User: The target is dynein light chain roadblock from Diacronema lutheri.

Target sequence: MSTEIEETVKRLTSFKGVKGLFVINQDGIPIRYTFEPELVTHYAALVHQLVNQTRAIVRELDSTDDLVTLRVRSKNHELIIAPEKEYCMCVVHIPDVTHD

Starting antibody Fv, numbered sequentially along each chain: VH: EVQLVQSGAEVKKPGESLKISCKGSGYTSTNYFIGWVRQMPGKGLEWMGFIYLLIGLTNYAPSFQGQVTISADKSISTAYLQWSSLKASDTAMYYCARHDFSDDTSALDSWGQGTLVTVSS VL: DIQMTQSPSSLSASVGDRVTITCRASQSISSWLAWYQQKPGKAPKLLIYAASKLQSGVPSRFSGSGSGTDFTLTISSLQPEDFATYYCQQSDALPFTFGQGTKVEIK

Co-folded model of the target and the binder:
Amino acid sequence: MSTEIEETVKRLTSFKGVKGLFVINQDGIPIRYTFEPELVTHYAALVHQLVNQTRAIVRELDSTDDLVTLRVRSKNHELIIAPEKEYCMCVVHIPDVTHD
Amino acid sequence: EVQLVQSGAEVKKPGESLKISCKGSGYTSTNYFIGWVRQMPGKGLEWMGFIYLLIGLTNYAPSFQGQVTISADKSISTAYLQWSSLKASDTAMYYCARHDFSDDTSALDSWGQGTLVTVSS
Amino acid sequence: DIQMTQSPSSLSASVGDRVTITCRASQSISSWLAWYQQKPGKAPKLLIYAASKLQSGVPSRFSGSGSGTDFTLTISSLQPEDFATYYCQQSDALPFTFGQGTKVEIK
Repeated sequence: MSTEIEETVKRLTSFKGVKGLFVINQDGIPIRYTFEPELVTHYAALVHQLVNQTRAIVRELDSTDDLVTLRVRSKNHELIIAPEKEYCMCVVHIPDVTHD
Repeated sequence: EVQLVQSGAEVKKPGESLKISCKGSGYTSTNYFIGWVRQMPGKGLEWMGFIYLLIGLTNYAPSFQGQVTISADKSISTAYLQWSSLKASDTAMYYCARHDFSDDTSALDSWGQGTLVTVSS
Repeated sequence: DIQMTQSPSSLSASVGDRVTITCRASQSISSWLAWYQQKPGKAPKLLIYAASKLQSGVPSRFSGSGSGTDFTLTISSLQPEDFATYYCQQSDALPFTFGQGTKVEIK
């Protein structure tokens, strides 16, 4: 992972609303993270599985397509997942719009 | 040599939708932010929000939250600003600009030429 | 939101004058401040970043100083091409607010 991406990650974690982030490699192993090690291992395993399954779904629906971004909005926060060739970045944040 | 090229000027009526674009070139990656800046006629600069191109993370200034949508297609290095229903008060110049957070360069260091949006009956 | 207040809102000056524009943040922003120049009908141009660092290609007569809440842009010897509107912007906390601008006019 380039030094440029690492500096961007540092800056992102300093903003309000960004609760944390992690980067996993091709095997689902966390290589950069802001969570406690046990928690990030759990996040990484779940996200890795989700990305693989979602990518397969996208390609089965259209074999010329590929997964670019996956967003999971729950009641209290949002995961933004960006799979790349060599790694996958996941950001956990409080959305700009809150629900009542 | 970094360049941001915006879509052309728009003349619209109230209630119409609009999506304007900002295409980056001269970059080797999508590890940068595109910010949108409004300038109403005769007024100063207003930061509207940004999108981090790599992951699609967005943030809006409070006065623009819910008023516009910022989006991107990182496969073509393009960011978008869109309205579902334009108002006459949306008449302004809209700039996109690159924001790089690496080291001490967290400023808008490259600017598009601007897109003039005119909304009138 | 962090409010950015520029002083003065406008000024008149002659070629060769030393010009000083100030920018005050409503809370500490460390050195996360930039200065921009905008000429009529043109996109803004970055002059100074990180409060005091000169952007590549910007003449050395431009300088920036300050940290915390009080920042200054100085033009040591005003040139004809420097008549423009100048903006500060903080990038310490979202939203990244601009100052209201300072117009520098020919006296």

Model: Every statement about binding here rests on how an interface is rated in a predicted structure, so structures and outcomes alike are computed, not measured.

User: The first candidate is VH Y52->F/T58->A/S106->N. How does it do?

Model: Predicted binding is much stronger, making this the best design so far. In CDR-H2, VH F52 keeps the tyrosine's contacts with target T8 and L12 and adds M89. Shedding a hydroxyl plausibly suits that nonpolar patch, although the substitutions share the credit. VH A58 and N106 only graze the target. Nearby, VH N59 gains target F15, while VH G56 loses its backbone hydrogen bond to target R71.

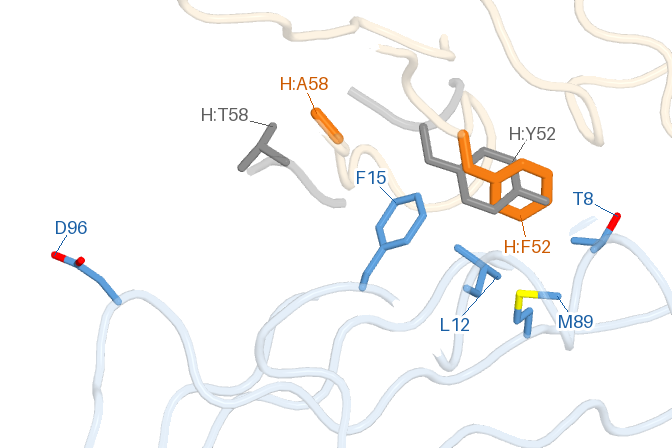
VH Y52->F/T58->A near target T8, L12, F15, M89 and D96, with old side chains gray, new ones orange and target residues blue. Here and below, any dashes link polar atoms that lie close in one sampled model; the discussion ignores those that don't recur across predictions.

User: Building on that, what about VH L54->Y/A58->S/D103->F?

Model: It is far less likely to bind, by the model, which finds no reliable placement for it. VH L54 had rested against target A82, E84 and M89, whereas VH A58 and D103 were peripheral. Tyrosine may be too bulky at 54, but the cause cannot be isolated.

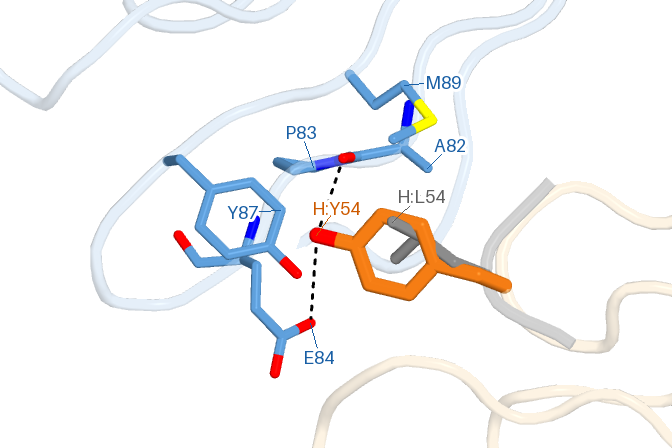
VH L54->Y beside target A82, P83, E84, Y87 and M89.

User: And VL F96->W alone?

Model: Predicted binding is much weaker. In CDR-L3, VL F96 lies against R11 on the target's helix. With tryptophan, no dependable complex emerges, suggesting that the larger ring does not fit there.

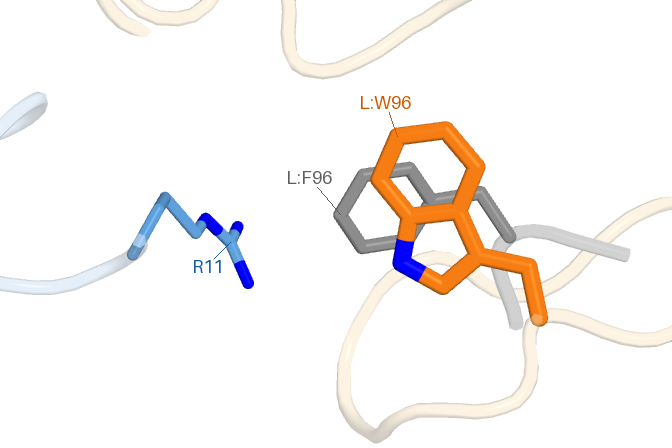
VL F96->W next to target R11.

User: What happens with VL D92->W/F96->D?

Model: The pair is predicted to destabilize the complex. VL D96 forms a salt bridge with target R11, but the ring contact is gone, and VL W92 lacks the backbone hydrogen bond that D92 made to that arginine. VH F101 also lets go of it. One charge pair apparently cannot replace this arrangement.

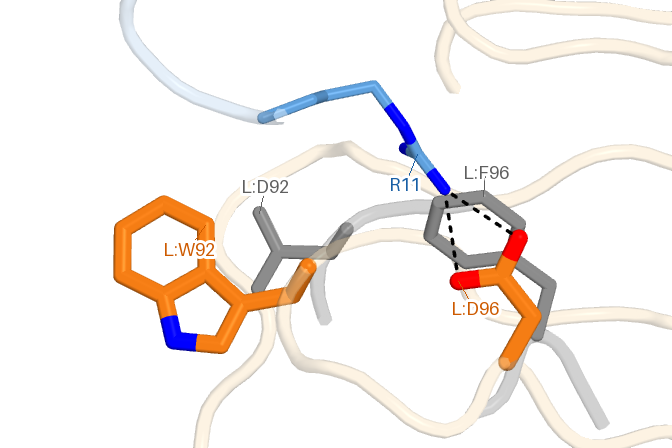
VL D92->W/F96->D with target R11.

User: How does VH N59->I fare?

Model: This candidate is expected to be a much weaker binder, and its position on the target is uncertain. VH N59 had leaned on target F15. Isoleucine would seem a reasonable partner for that ring, so the contacts do not explain the drop.

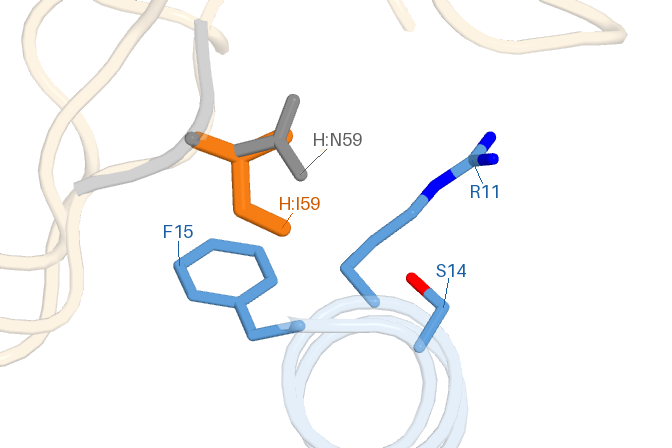
VH N59->I laid onto the earlier design's pose, near target R11, S14 and F15.

User: Next is VH F50->S/F101->D.

Model: Predicted binding is reduced. VH S50 gives up the phenylalanine's contact with target F15, and D101 in CDR-H3 only brushes target E7 and R11, which the ring had covered. The backbone hydrogen bonds from VL S91 and D92 to target R11 vanish too. A new salt bridge between VH D104 and target K10 seems too little compensation.

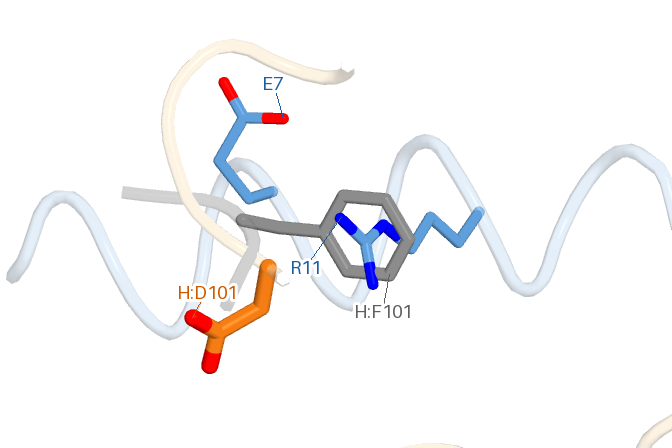
VH F101->D beside target E7 and R11.

User: What does VH F33->L do?

Model: By the model, it makes binding far less likely, leaving no trustworthy pose. VH F33, in CDR-H1, spans T8, R11 and L12 on the target's helix. Leucine is also hydrophobic, so the ring's size and flat shape probably matter.

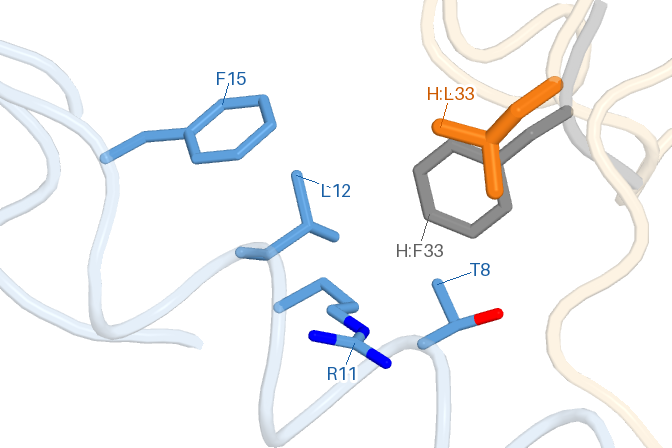
VH F33->L among target T8, R11, L12 and F15.

User: And VH F52->W/A58->I/N106->T?

Model: Predicted binding is weaker. VH W52 still meets target T8, L12 and M89, VH T106 settles against target R11, and VH I58 skims target R71. However, the antibody shifts, separating VH F33 from target R11 and VH F50 from target F15. Added bulk may displace these useful rings.

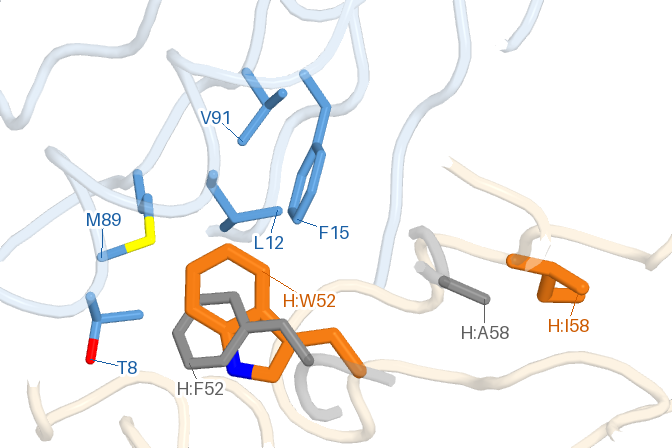
VH F52->W/A58->I near target T8, L12, F15, M89 and V91.

User: What about VH N31->F/D104->S?

Model: These substitutions are predicted to stabilize the complex, giving a new best design so far. VH N31 hardly reached target T8 and Y87, while F31 lies against both, plus E4, I5 and M89. VH S29 and T30 gain hydrogen bonds to target E4 and Y87, respectively. VH 104 has no lasting contact before or after, so the ring is the likelier contributor, though it is not tested alone.

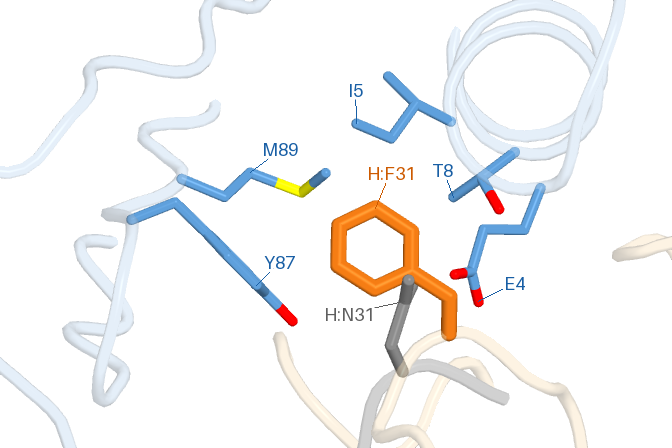
VH N31->F with target E4, I5, T8, Y87 and M89.

User: From that design, how does VH L54->F do?

Model: It is expected to be a weaker binder. The ring keeps leucine's contacts with target A82, E84 and M89 and adds Y87, but framework residue VH K74 loses its salt bridge to target E84. The extra bulk may disturb that loop.

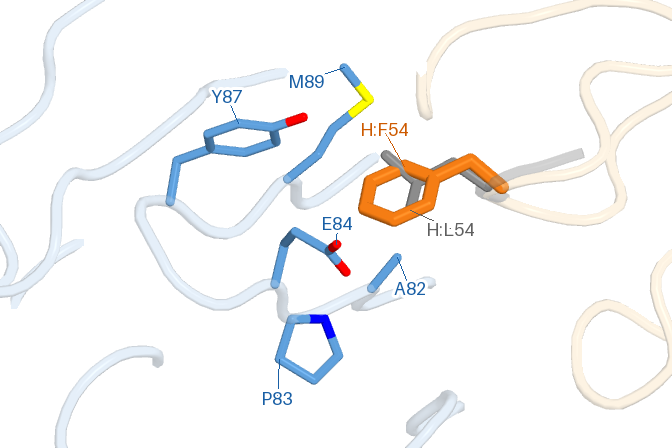
VH L54->F beside target A82, P83, E84, Y87 and M89.

User: And VH T30->S/N106->F?

Model: Predicted binding is sharply reduced, with no convincing docked structure. VH T30 had touched target E84 and hydrogen-bonded to Y87, while VH N106 sat at the fringe of target E7 and R11. Serine keeps the hydroxyl but loses a methyl, and phenylalanine adds bulk; either could be responsible.

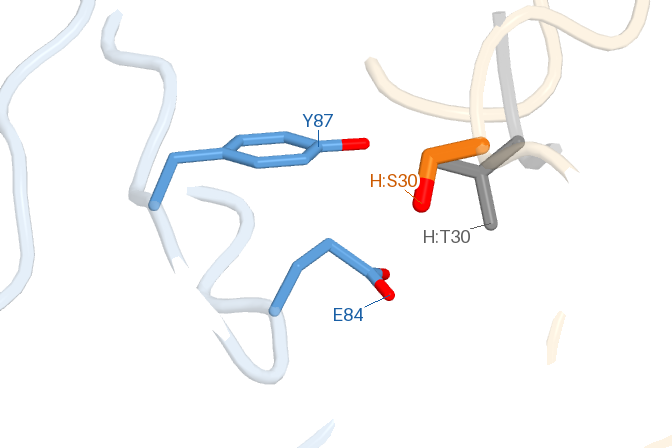
VH T30->S laid onto the earlier design's pose, near target E84 and Y87.

User: What happens with VH L54->A?

Model: Predicted binding is improved, and this becomes the best design so far. Alanine gives up leucine's packing, only grazing target T69, A82 and E84. VH T30, however, trades its hydrogen bond to target Y87 for backbone and side-chain bonds to E84. VH F31 also reaches target E84 while leaving I5. A small residue at 54 seems to let CDR-H1 settle onto this loop, consistent with the trouble the rings have there.

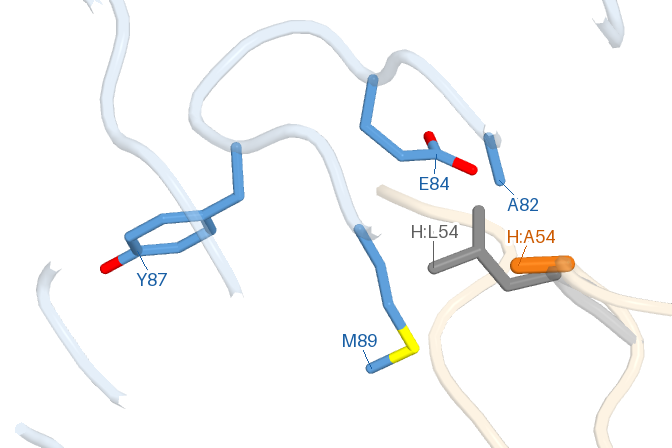
VH L54->A near target A82, E84, Y87 and M89.

User: Carrying that forward, what about VH S29->K/F52->L with VL F96->Q?

Model: The combination is less likely to bind, by the model. VH L52 retains target T8 and L12 but misses M89, and VL Q96 drops the contact with target R11. VH K29 merely brushes target E4, while VH T30 loses its hydrogen bonds to target E84. Several supports go together, so no single substitution takes the blame.

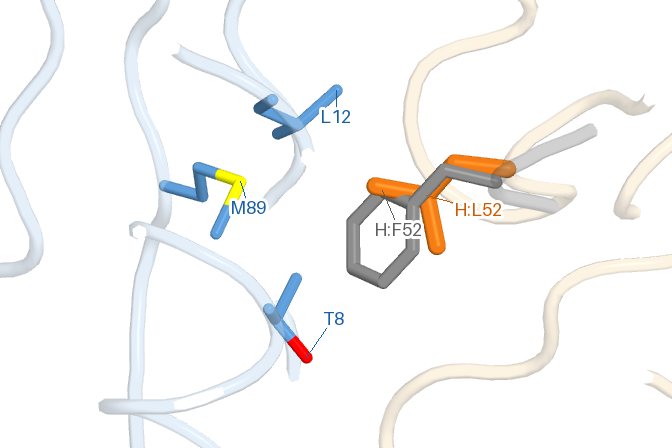
VH F52->L with target T8, L12 and M89.

User: And VH S29->L by itself?

Model: Predicted binding is much weaker. Serine only skimmed target E84, and leucine makes no lasting contact. Yet VH T30 loses its backbone hydrogen bond to target E84, and VH F31 leaves that residue for target E4, I5 and T8. Position 29 may therefore act by shaping CDR-H1.

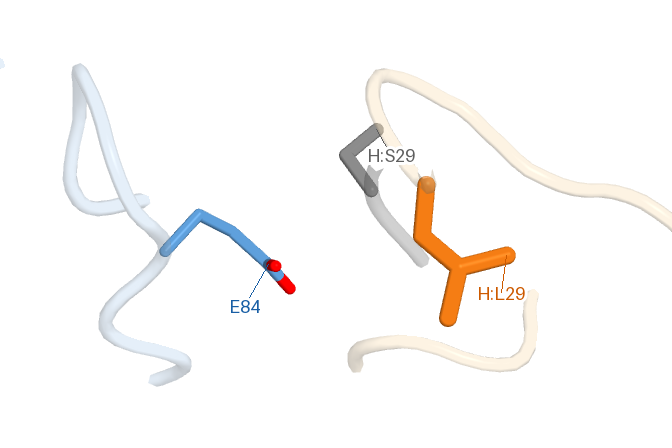
VH S29->L near target E84.

User: How does VH F52->W fare on its own?

Model: It is predicted to destabilize the complex greatly. Tryptophan keeps target L12 and M89 but loses T8, and neighboring VH I55 comes away from target M89. This site appears to be sized for phenylalanine.

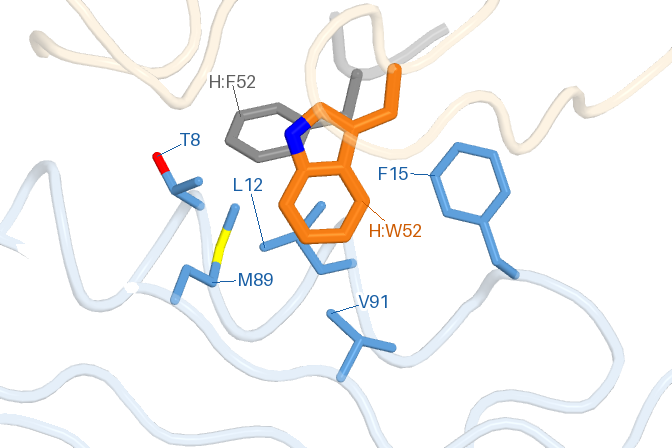
VH F52->W among target T8, L12, F15, M89 and V91.

User: What about VH F31->Y/N59->I/F101->H?

Model: This is expected to be a far weaker binder. VH Y31 gains hydrogen bonds to the target backbone at A82 and M89 but loses Y87. VH I59 still contacts target F15, although that substitution already fares badly alone. VH H101 leaves target E7 and R11 for E4, and VL S91 and D92 lose their bonds to target R11, a loss that the new hydrogen bonds apparently cannot offset.

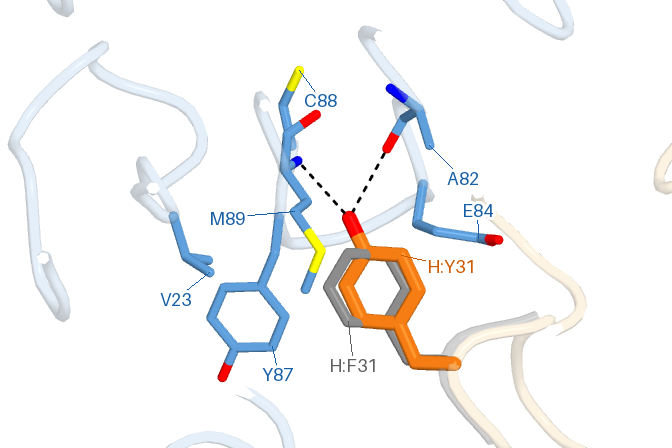
VH F31->Y beside target V23, A82, E84, Y87, C88 and M89.

User: And VH S29->T/F52->I with VL D92->I?

Model: Binding is much less likely, by the model, and no credible pose results. The substitutions remove the VH F52 ring from target T8, L12 and M89, alter VL D92, whose backbone held target R11, and add branching at the sensitive VH 29. Their effects cannot be separated.

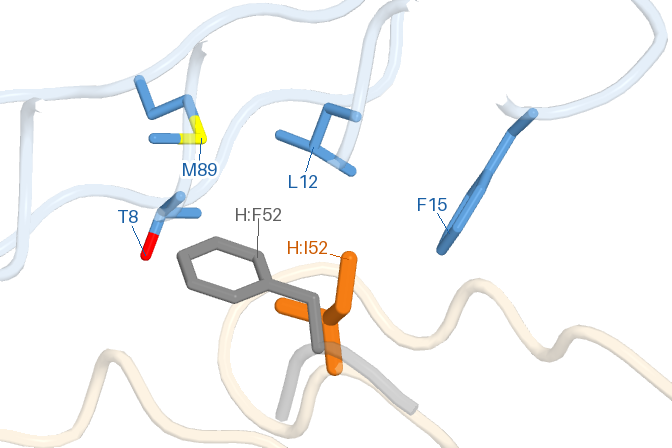
VH F52->I near target T8, L12, F15 and M89.

User: Which design is best overall, and what does this target want?

Model: The best carries VH N31->F/Y52->F/L54->A/T58->A/D104->S/S106->N, with VL unchanged. Its predicted binding is much stronger than the starting design's, and its interface is modelled with confidence.

Its sequence is: VH: EVQLVQSGAEVKKPGESLKISCKGSGYTSTFYFIGWVRQMPGKGLEWMGFIFLAIGLANYAPSFQGQVTISADKSISTAYLQWSSLKASDTAMYYCARHDFSDSTNALDSWGQGTLVTVSS VL: DIQMTQSPSSLSASVGDRVTITCRASQSISSWLAWYQQKPGKAPKLLIYAASKLQSGVPSRFSGSGSGTDFTLTISSLQPEDFATYYCQQSDALPFTFGQGTKVEIK

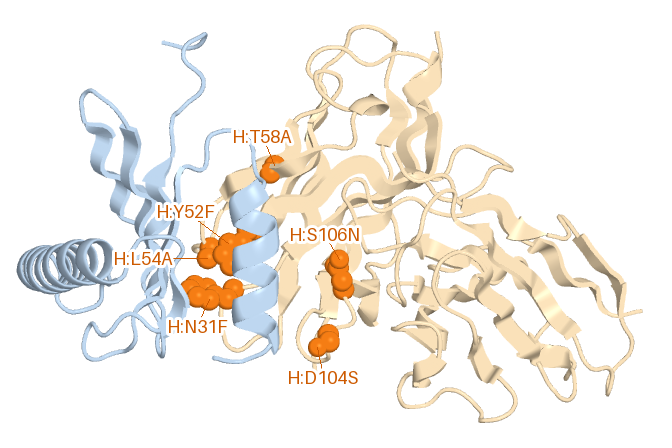
The whole final complex, with the target pale blue, the binder pale orange and side chains that differ from the start as orange spheres.

The predictions favor phenylalanines along the target's helix and the adjoining surface: VH F33 and F52 over target T8 and L12, VH F50 at target F15, and VH F101 and VL F96 against target R11, which also hydrogen-bonds to the backbone of VL S91 and D92. Aliphatic VH I55 and L57 cover the target's strands around I80, V91 and H93.

At the target's E84 loop, they favor VH F31 for packing that extends to Y87 and M89, VH T30 for hydrogen bonds and VH K74 for a salt bridge, with small residues at VH 29 and 54.

They disfavor tryptophan at VH 52 or VL 96, a ring at VH 54, leucine at VH 29 or 33, and isoleucine at VH 59. Candidates that swap the rings around target R11 for polar side chains are also predicted to bind more weakly, even when they gain a salt bridge.